# Designing a binder for a bacterial signaling helix bundle

What would you do with a lone phenylalanine on a surface made mostly of helices? It is the only aromatic residue in this site. A glycine and an arginine lie just before it, small aliphatic side chains surround it, and lysines and glutamates sit farther along. The surface belongs to the methyl-accepting transducer domain of a Clostridium protein, from a family that relays chemical signals inside bacteria. Our binder is a small helical protein of 83 residues.

Every structure and every ranking here is computed; no experiment stands behind any of them.

Target sequence: MHYIYIRILKIKFKSGGYIMEFNNEQISEMDDMSSFISTFEELVKHIKFIEEISGDINDVASKTNLLALNASIEAARAGEAGRGFSVVAEEVKKLSVSTKELVLSMNDAVKKIYSLTEEANDKIDKFKAKK

Starting binder sequence: SELERILRLIELSGKLSNEEGQEVVAELAPAADRMDEAESAEEVEKVKEEAKAEAEKFENPDMAEWAKLFLDRLAKRFKKRFQ

Folding the sequences together gives this model.
Amino acid sequence: MHYIYIRILKIKFKSGGYIMEFNNEQISEMDDMSSFISTFEELVKHIKFIEEISGDINDVASKTNLLALNASIEAARAGEAGRGFSVVAEEVKKLSVSTKELVLSMNDAVKKIYSLTEEANDKIDKFKAKK
Amino acid sequence: SELERILRLIELSGKLSNEEGQEVVAELAPAADRMDEAESAEEVEKVKEEAKAEAEKFENPDMAEWAKLFLDRLAKRFKKRFQ
């Protein structure tokens, strides 16, 4: 209803005497583009949040690596009796490494999304300049 | 899923102090040694269940949960020897 109302009245802005008219197709395209931009900005906010979480996970992985180091030290102190400590240390280290690899993959995905975001913004700017 | 287990282990690792982590490692070391010496998947599983029962004795539930998840990970690794 309000789209039809606005179109029929022909949006008129009289500050400084300026008047602009839009047909139904142009109003529909403007609404679609505005909705797309709003959705896109929300997507970028979520990606930034994912980037922050990725940093937190990386910090925890570093703490986990310290646990593996401590287990390795105990293994060295215990000599032959330290075999169990060595097994635990190795597995904790693998966990830390796997976690950091996941963080690197997440960061790479975030970089690609930011690159696509910048490309999309450039295309939006060119679209606006053409009309 | 395995990803969910890894993420939970990481989360718990962030909650434990260095001292609590060293205590859990010390509790698990004998079980890890026994799993390494095991001659069958059934023996690995038995060691895992015994070690989980000992891990339940931790007053800090985060330590108990970490230990149990980590024992599952260790047992899975060592049972592969018998596939």

The phenylalanine is target Phe85, preceded by Arg83 and Gly84. Helices 1, 2 and 4 of the binder face the target. The starting sequence is our first working design, and each step changes one residue of whichever design is then current.

## Around Arg83, Gly84 and Phe85

What happens if an acid grows longer by one carbon? Binder Asp36, on helix 2, packs against target Val87, and the mutation is D36E. Predicted affinity stays about level, so the working design keeps Asp36. Glu36 gives up Val87 and forms a salt bridge with target Arg83, which binder Glu37 now also packs against. Perhaps the new charge pairing roughly pays for the lost nonpolar contact.

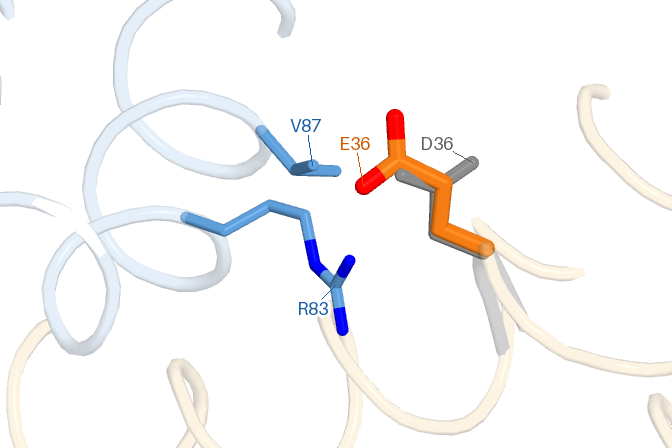
Close-up of D36E with target residues Arg83 and Val87; the old side chain is gray, the new one orange and the target blue. These views use one predicted model apiece and draw its polar contacts as dashes; the description keeps to bonds found in a majority of the models.

Can a small hydroxyl help beside the phenylalanine? Binder Ala29, on helix 2, rests on target Gly84 and Phe85, and the mutation is A29S. It ranks lower, and Ala29 stays. Yet Ser29 keeps both contacts, and its side chain adds a hydrogen bond to the backbone of Phe85, while binder Asp33 gains one to the backbone of Gly84. The contacts alone don't explain the drop; one possibility is the cost of burying a polar group.

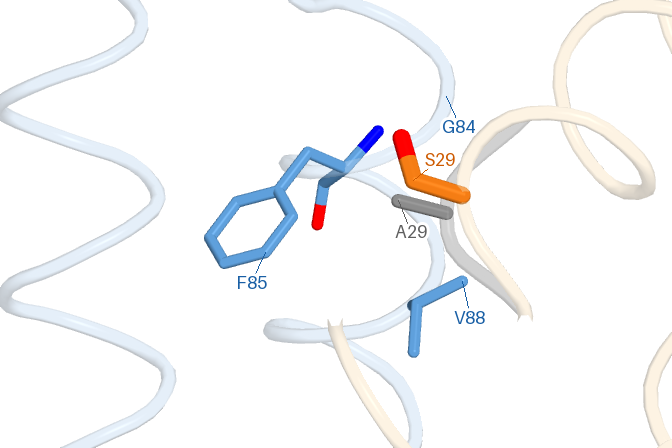
Close-up of A29S with target residues Gly84, Phe85 and Val88.

Is there room for a ring one helical turn along? Binder Ala32 touches target Gly84 and Val87, and A32H puts histidine there. The mutation is predicted to impair binding severely, so alanine remains. No dependable arrangement of the two proteins emerges, which leaves no new contacts to interpret. Histidine is much bulkier and more polar than alanine, and that may be too much for this spot.

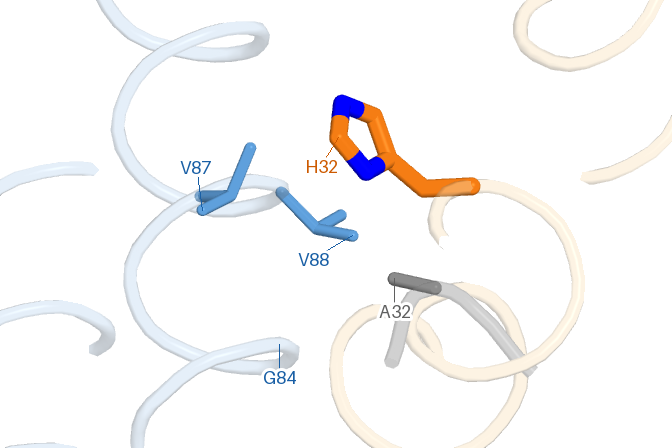
Close-up of A32H with target residues Gly84, Val87 and Val88.

What if we trim a side chain on helix 1 instead? Binder Ile10 packs against target Val60 and Thr99, and I10V removes one carbon. Predicted affinity hardly moves, and the working design retains isoleucine. Val10 holds both contacts and adds target Leu95, while binder Trp66 picks up Val92. Both side chains are nonpolar and similar in shape, which probably makes them near equivalents here.

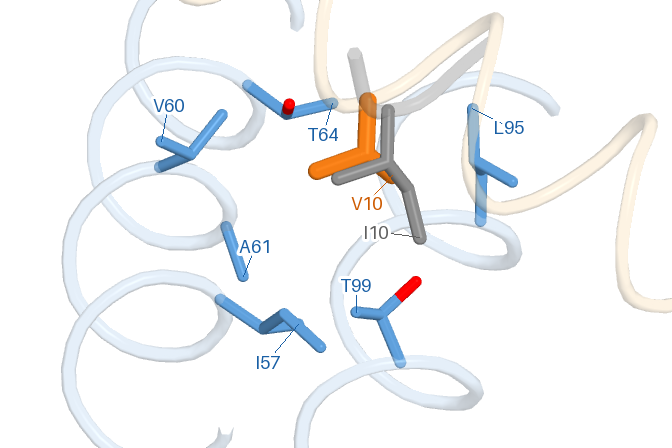
Close-up of I10V with target residues including Ile57, Val60, Leu95 and Thr99.

Would a smaller polar group than histidine suit position 32? In A32N, asparagine replaces the same binder alanine, which lies against target Gly84 and Val87. Predicted affinity falls steeply, and Ala32 stays. Again the prediction settles on no trustworthy placement. Asparagine shares with histidine both polarity and more bulk than alanine, so either property, or both, could be to blame.

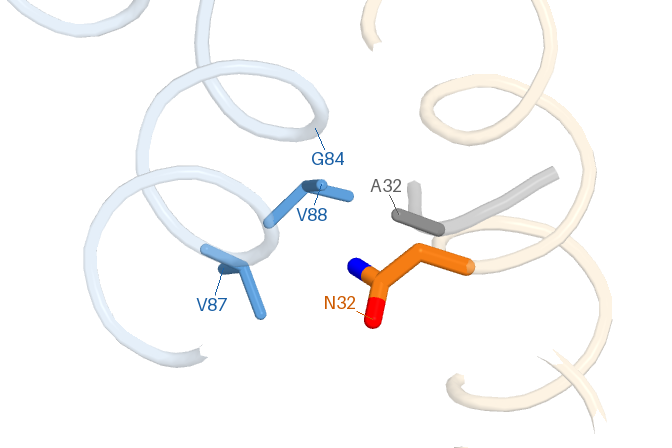
Close-up of A32N with target residues Gly84, Val87 and Val88.

## Along helix 2, from Lys63 to Val88

What can a residue with no side chain contribute? Binder Gly21, on helix 2, only grazes target Leu67, and the mutation is G21L. It ranks higher, and Leu21 enters the working design. The leucine packs against target Lys63 and Leu67. Nearby, binder Ile10 reaches Ile57, Asn18 meets Lys63, and the backbone of Ser13 hydrogen-bonds to Lys63, although Ile6 lets go of Leu95. A likely reason is the nonpolar surface that glycine could not offer.

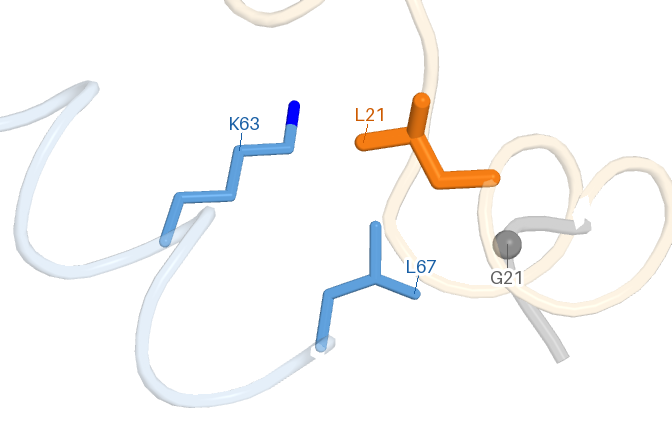
Close-up of G21L with target residues Lys63 and Leu67.

If leucine can serve at 21, can it also serve at 25? Binder Val25 packs against target Leu67, Phe85 and Val88, and the mutation is V25L. This version ranks lower, so valine stays. Leu25 keeps Leu67 and Val88 and gains Val92, but it loses Phe85, and binder Trp66 loses Leu67. The larger side chain seems to fit less well beside the phenylalanine.

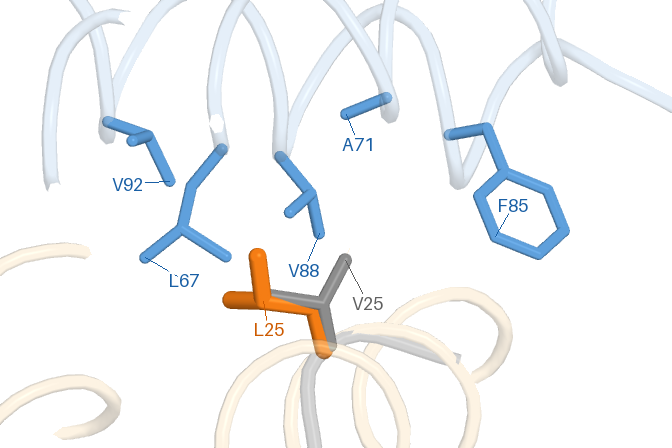
Close-up of V25L with target residues including Leu67, Phe85, Val88 and Val92.

How much can a residue matter if it hardly meets the target? Binder Gln22, also on helix 2, lies at the fringe of target Leu67 and Asn70, and the mutation is Q22G. Predicted affinity falls sharply, and glutamine remains. Gly22 still skims Leu67 but no longer reaches Asn70. So small a change in contact hardly accounts for the result; glycine's flexibility, which tends to weaken helices, is a plausible cause.

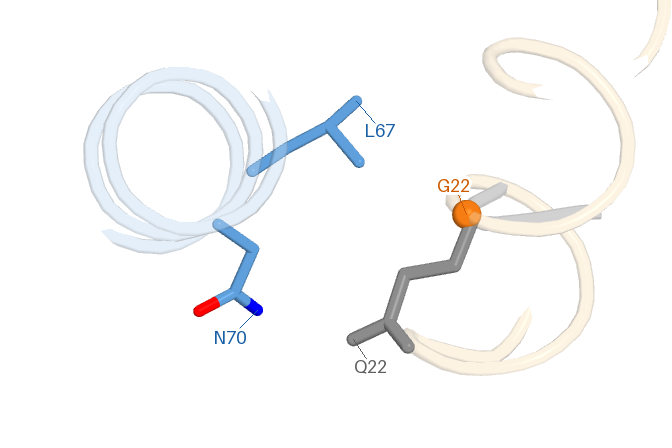
Close-up of Q22G with target residues Leu67 and Asn70.

And what of a neighbor that makes just as little contact? Binder Leu28 comes only marginally near target Val88, and L28F gives it an aromatic ring. The mutation is predicted to impair binding badly, and leucine stays. Phe28 is no closer to Val88. Elsewhere, Ala32 and Asp36 lose Val87 and Trp66 loses Leu67, though Asp33's side chain gains a hydrogen bond to the backbone of Gly84. The bulkier ring may disturb packing within the binder.

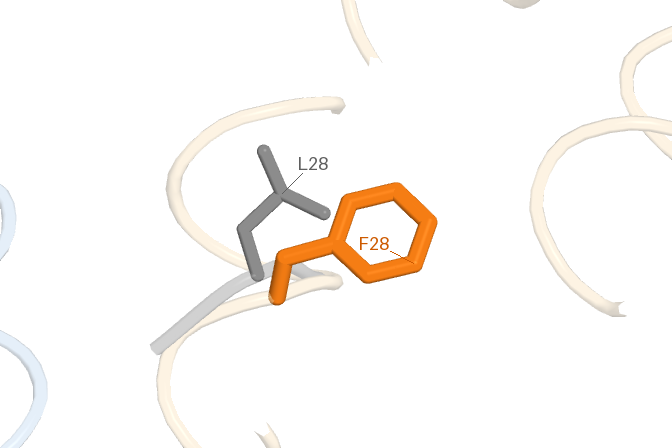
Close-up of L28F, where no target residue is close enough to be drawn.

Back at 25, would isoleucine, branched like valine, do better than leucine? In V25I, the binder residue being replaced again spans target Leu67, Phe85 and Val88. Predicted affinity is lower, and Val25 holds its place. Ile25 keeps Leu67 and Val88 but not Phe85; Asp36 also leaves Val87, and Trp66 leaves Leu67. Like leucine, isoleucine is larger than valine, and extra size again goes with losing the phenylalanine.

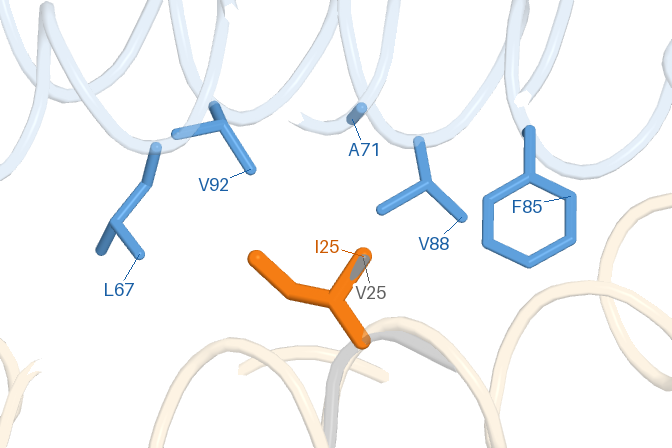
Close-up of V25I with target residues including Leu67, Phe85, Val88 and Val92.

## Between the acidic patch and Lys63

Does a charge on helix 4 earn its keep? Binder Arg73 packs against target Glu91 and forms a salt bridge with it, and R73L replaces the charge with a nonpolar side chain. The mutant ranks far lower, so arginine stays. Leu73 has only a faint contact with Glu91. The simplest inference is that leucine cannot pair with the glutamate's negative charge.

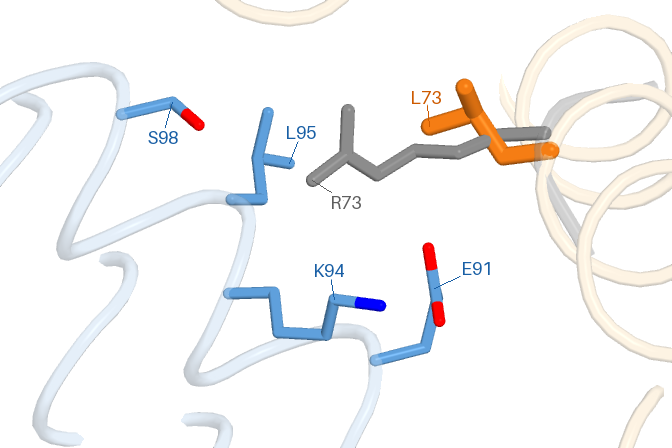
Close-up of R73L with target residues including Glu91, Lys94 and Leu95.

What about a residue that has no lasting contact with the target at all? Binder Leu12 is on helix 1, and the mutation is L12A. Predicted affinity drops heavily, and leucine remains. Ala12 makes no steady contact either, while binder Asp36, on another helix, loses Val87. Perhaps Leu12 supports the binder's own fold, and the smaller alanine supports it less.

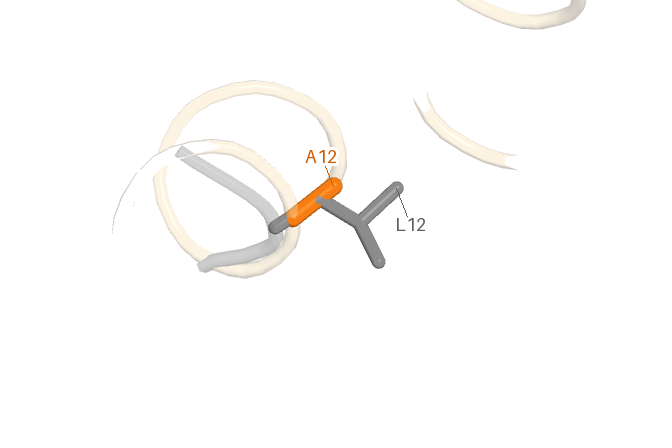
Close-up of L12A, where no target residue is close enough to be drawn.

Could an acid close to a target lysine attract it? Binder Ser13, near the end of helix 1, hydrogen-bonds to Lys63 through its backbone, and the mutation is S13D. It is predicted to impair binding strongly, and Ser13 stays. Asp13 keeps that backbone bond, packs against target Val60 and hydrogen-bonds to Thr64, while Asp36 loses Val87. On contacts alone this looks like a gain, so they do not explain the result.

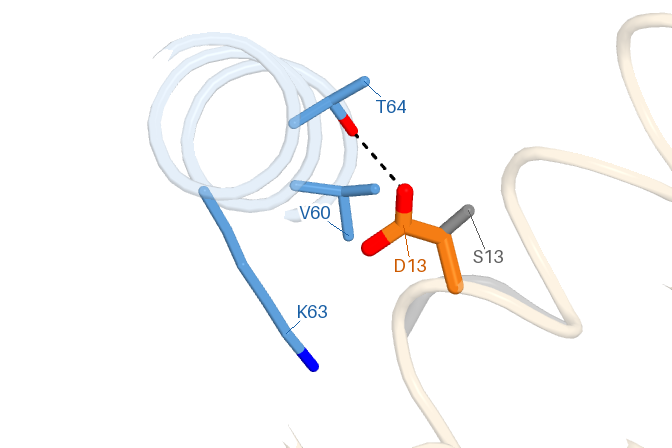
Close-up of S13D with target residues Val60, Lys63 and Thr64.

What does one hydroxyl do to an aromatic ring on helix 4? Binder Phe70 packs against target Val88, Glu91 and Val92, and the mutation is F70Y. Predicted affinity collapses, and phenylalanine is kept. The two proteins no longer settle into a reliable arrangement, so Tyr70's contacts cannot be read. The added polar group may sit poorly against the valines.

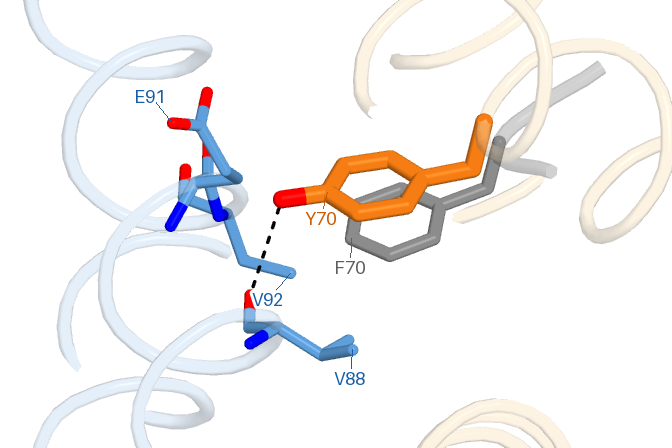
Close-up of F70Y with target residues Val88, Glu91 and Val92.

Does it matter which positive charge faces the glutamates? Binder Arg77, on helix 4, makes salt bridges with target Glu90 and Glu91 and also lies near the like-charged Lys94. The mutation is R77K. The ranking is essentially unchanged, and arginine stays in the working design. Lys77 keeps both salt bridges and the same awkward neighbor, which suggests that positive charge counts for more here than the exact side chain.

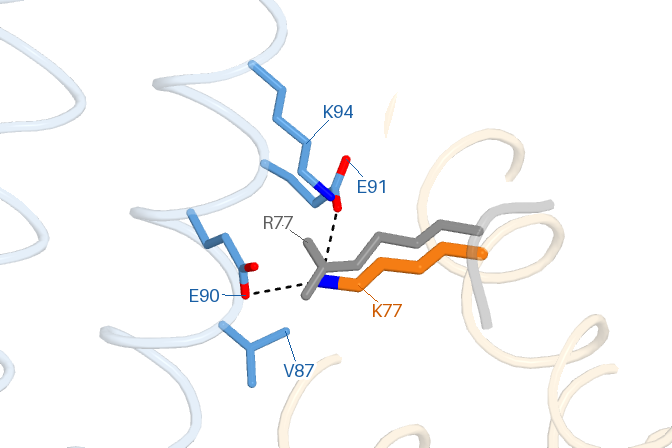
Close-up of R77K with target residues Val87, Glu90, Glu91 and Lys94.

If an acid can be tried at 13, what about a large aromatic? S13Y replaces the same binder serine, whose backbone bonds to target Lys63. The mutant ranks far lower, and serine stays once more. Tyr13 packs against Lys63, Thr64 and Leu67, and its side chain hydrogen-bonds to the backbone of Lys63. But binder Asn18 and Leu21 both lose Lys63, so the bulky ring may be displacing its neighbors.

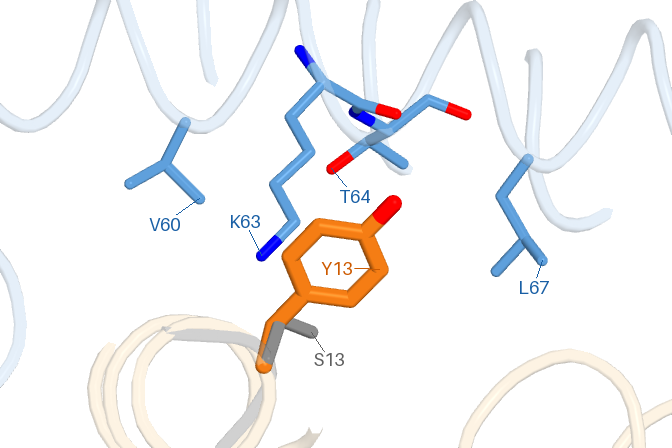
Close-up of S13Y, with the old binder laid onto the new pose and target residues Val60, Lys63, Thr64 and Leu67.

## Lys63 and the two ends of the site

Should a residue beside a lysine be polar? Binder Asn18, at the start of helix 2, packs against target Lys63, and N18M exchanges it for a longer, nonpolar side chain. Predicted affinity rises, and Met18 joins Leu21 in the working design. Methionine keeps Lys63 and extends to target Leu66 and Leu67. Its greater nonpolar reach probably suits the leucines, and the carbon chain of lysine can share in such packing.

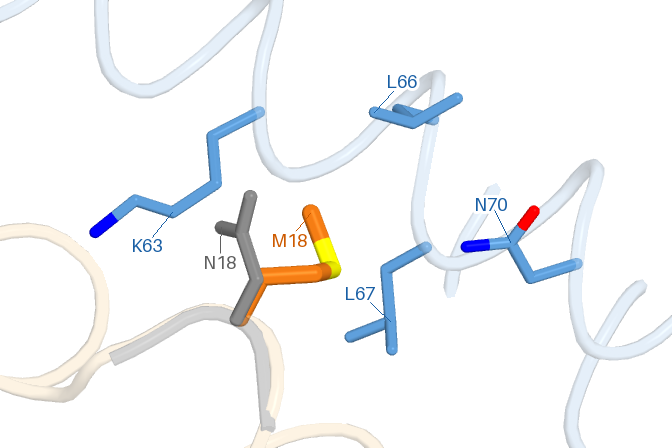
Close-up of N18M with target residues Lys63, Leu66, Leu67 and Asn70.

Does the exchange at 10 look different in this new setting? Binder Ile10 now packs against target Ile57, Val60 and Thr99, and the mutation is again I10V. The two versions rank about equally, and isoleucine stays. Val10 touches the same three residues. As before, two similar nonpolar side chains appear to do the same job.

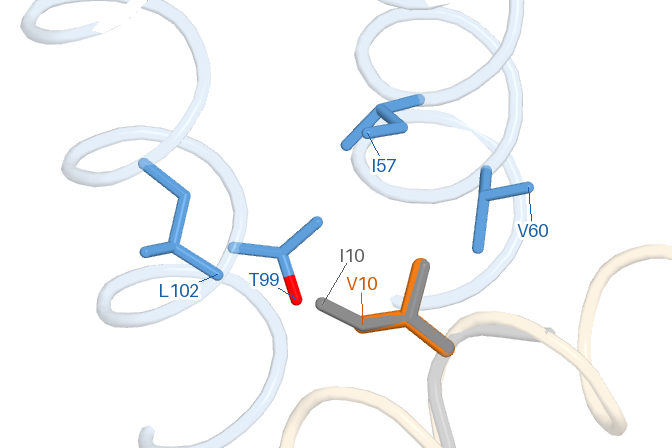
Close-up of I10V with target residues Ile57, Val60, Thr99 and Leu102.

And at the acidic end, does lysine now stand apart from arginine? Binder Arg77 still pairs with target Glu90 and Glu91, close to Lys94, and R77K is put to the same test. Predicted affinity is practically level, and the working design keeps Arg77. Lys77 preserves both salt bridges and the nearness to Lys94. Retaining the charge again seems to be enough.

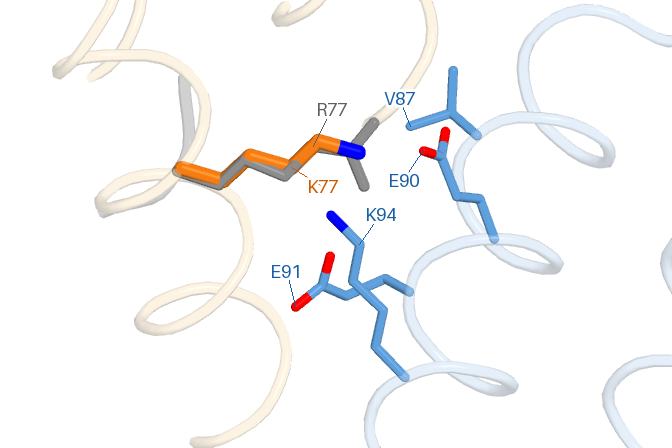
Close-up of R77K with target residues Val87, Glu90, Glu91 and Lys94.

## What this target wants from a binder

The overall best is the starting design with G21L + N18M, and it ranks far higher than the start.

Final binder sequence: SELERILRLIELSGKLSMEELQEVVAELAPAADRMDEAESAEEVEKVKEEAKAEAEKFENPDMAEWAKLFLDRLAKRFKKRFQ

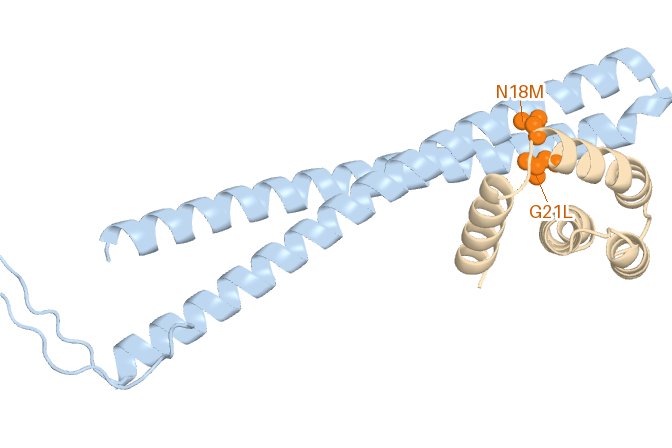
The whole final complex, with the target pale blue, the binder pale orange and the side chains that differ from the start as orange spheres.

What, then, do the predictions favor? Near target Lys63, Leu66 and Leu67, they favor nonpolar side chains with some reach: leucine at binder position 21 and methionine at 18. Each helped when added alone, although methionine was tried only with Leu21 already present. Position 13 next door is less forgiving. Serine outranks both aspartate and tyrosine there, even though each of those gains contacts.

Around Gly84, Phe85 and Val87, small side chains are favored. Alanine does best at 29 and 32, where every polar replacement tried ranks lower. Valine at 25 keeps its contact with Phe85, while leucine and isoleucine lose it. At 36, aspartate and glutamate come out about even, one touching Val87 and the other pairing with Arg83.

On helix 4, phenylalanine at 70 suits Val88 and Val92, and tyrosine does not replace it. Arginine at 73 answers Glu91, where leucine fails. At 77 a positive charge facing Glu90 and Glu91 seems to be what counts, since lysine matches arginine. On helix 1, position 10 accepts isoleucine or valine against Val60 and Thr99.

Finally, be wary of residues that seem idle. Changing Leu12, Gln22 or Leu28 lowers the ranking greatly, though none has more than a slight contact with the target. The predictions favor leaving such positions alone, perhaps because they hold the binder in shape. And a new hydrogen bond is no guarantee: A29S, S13D and S13Y each gain one and still rank lower.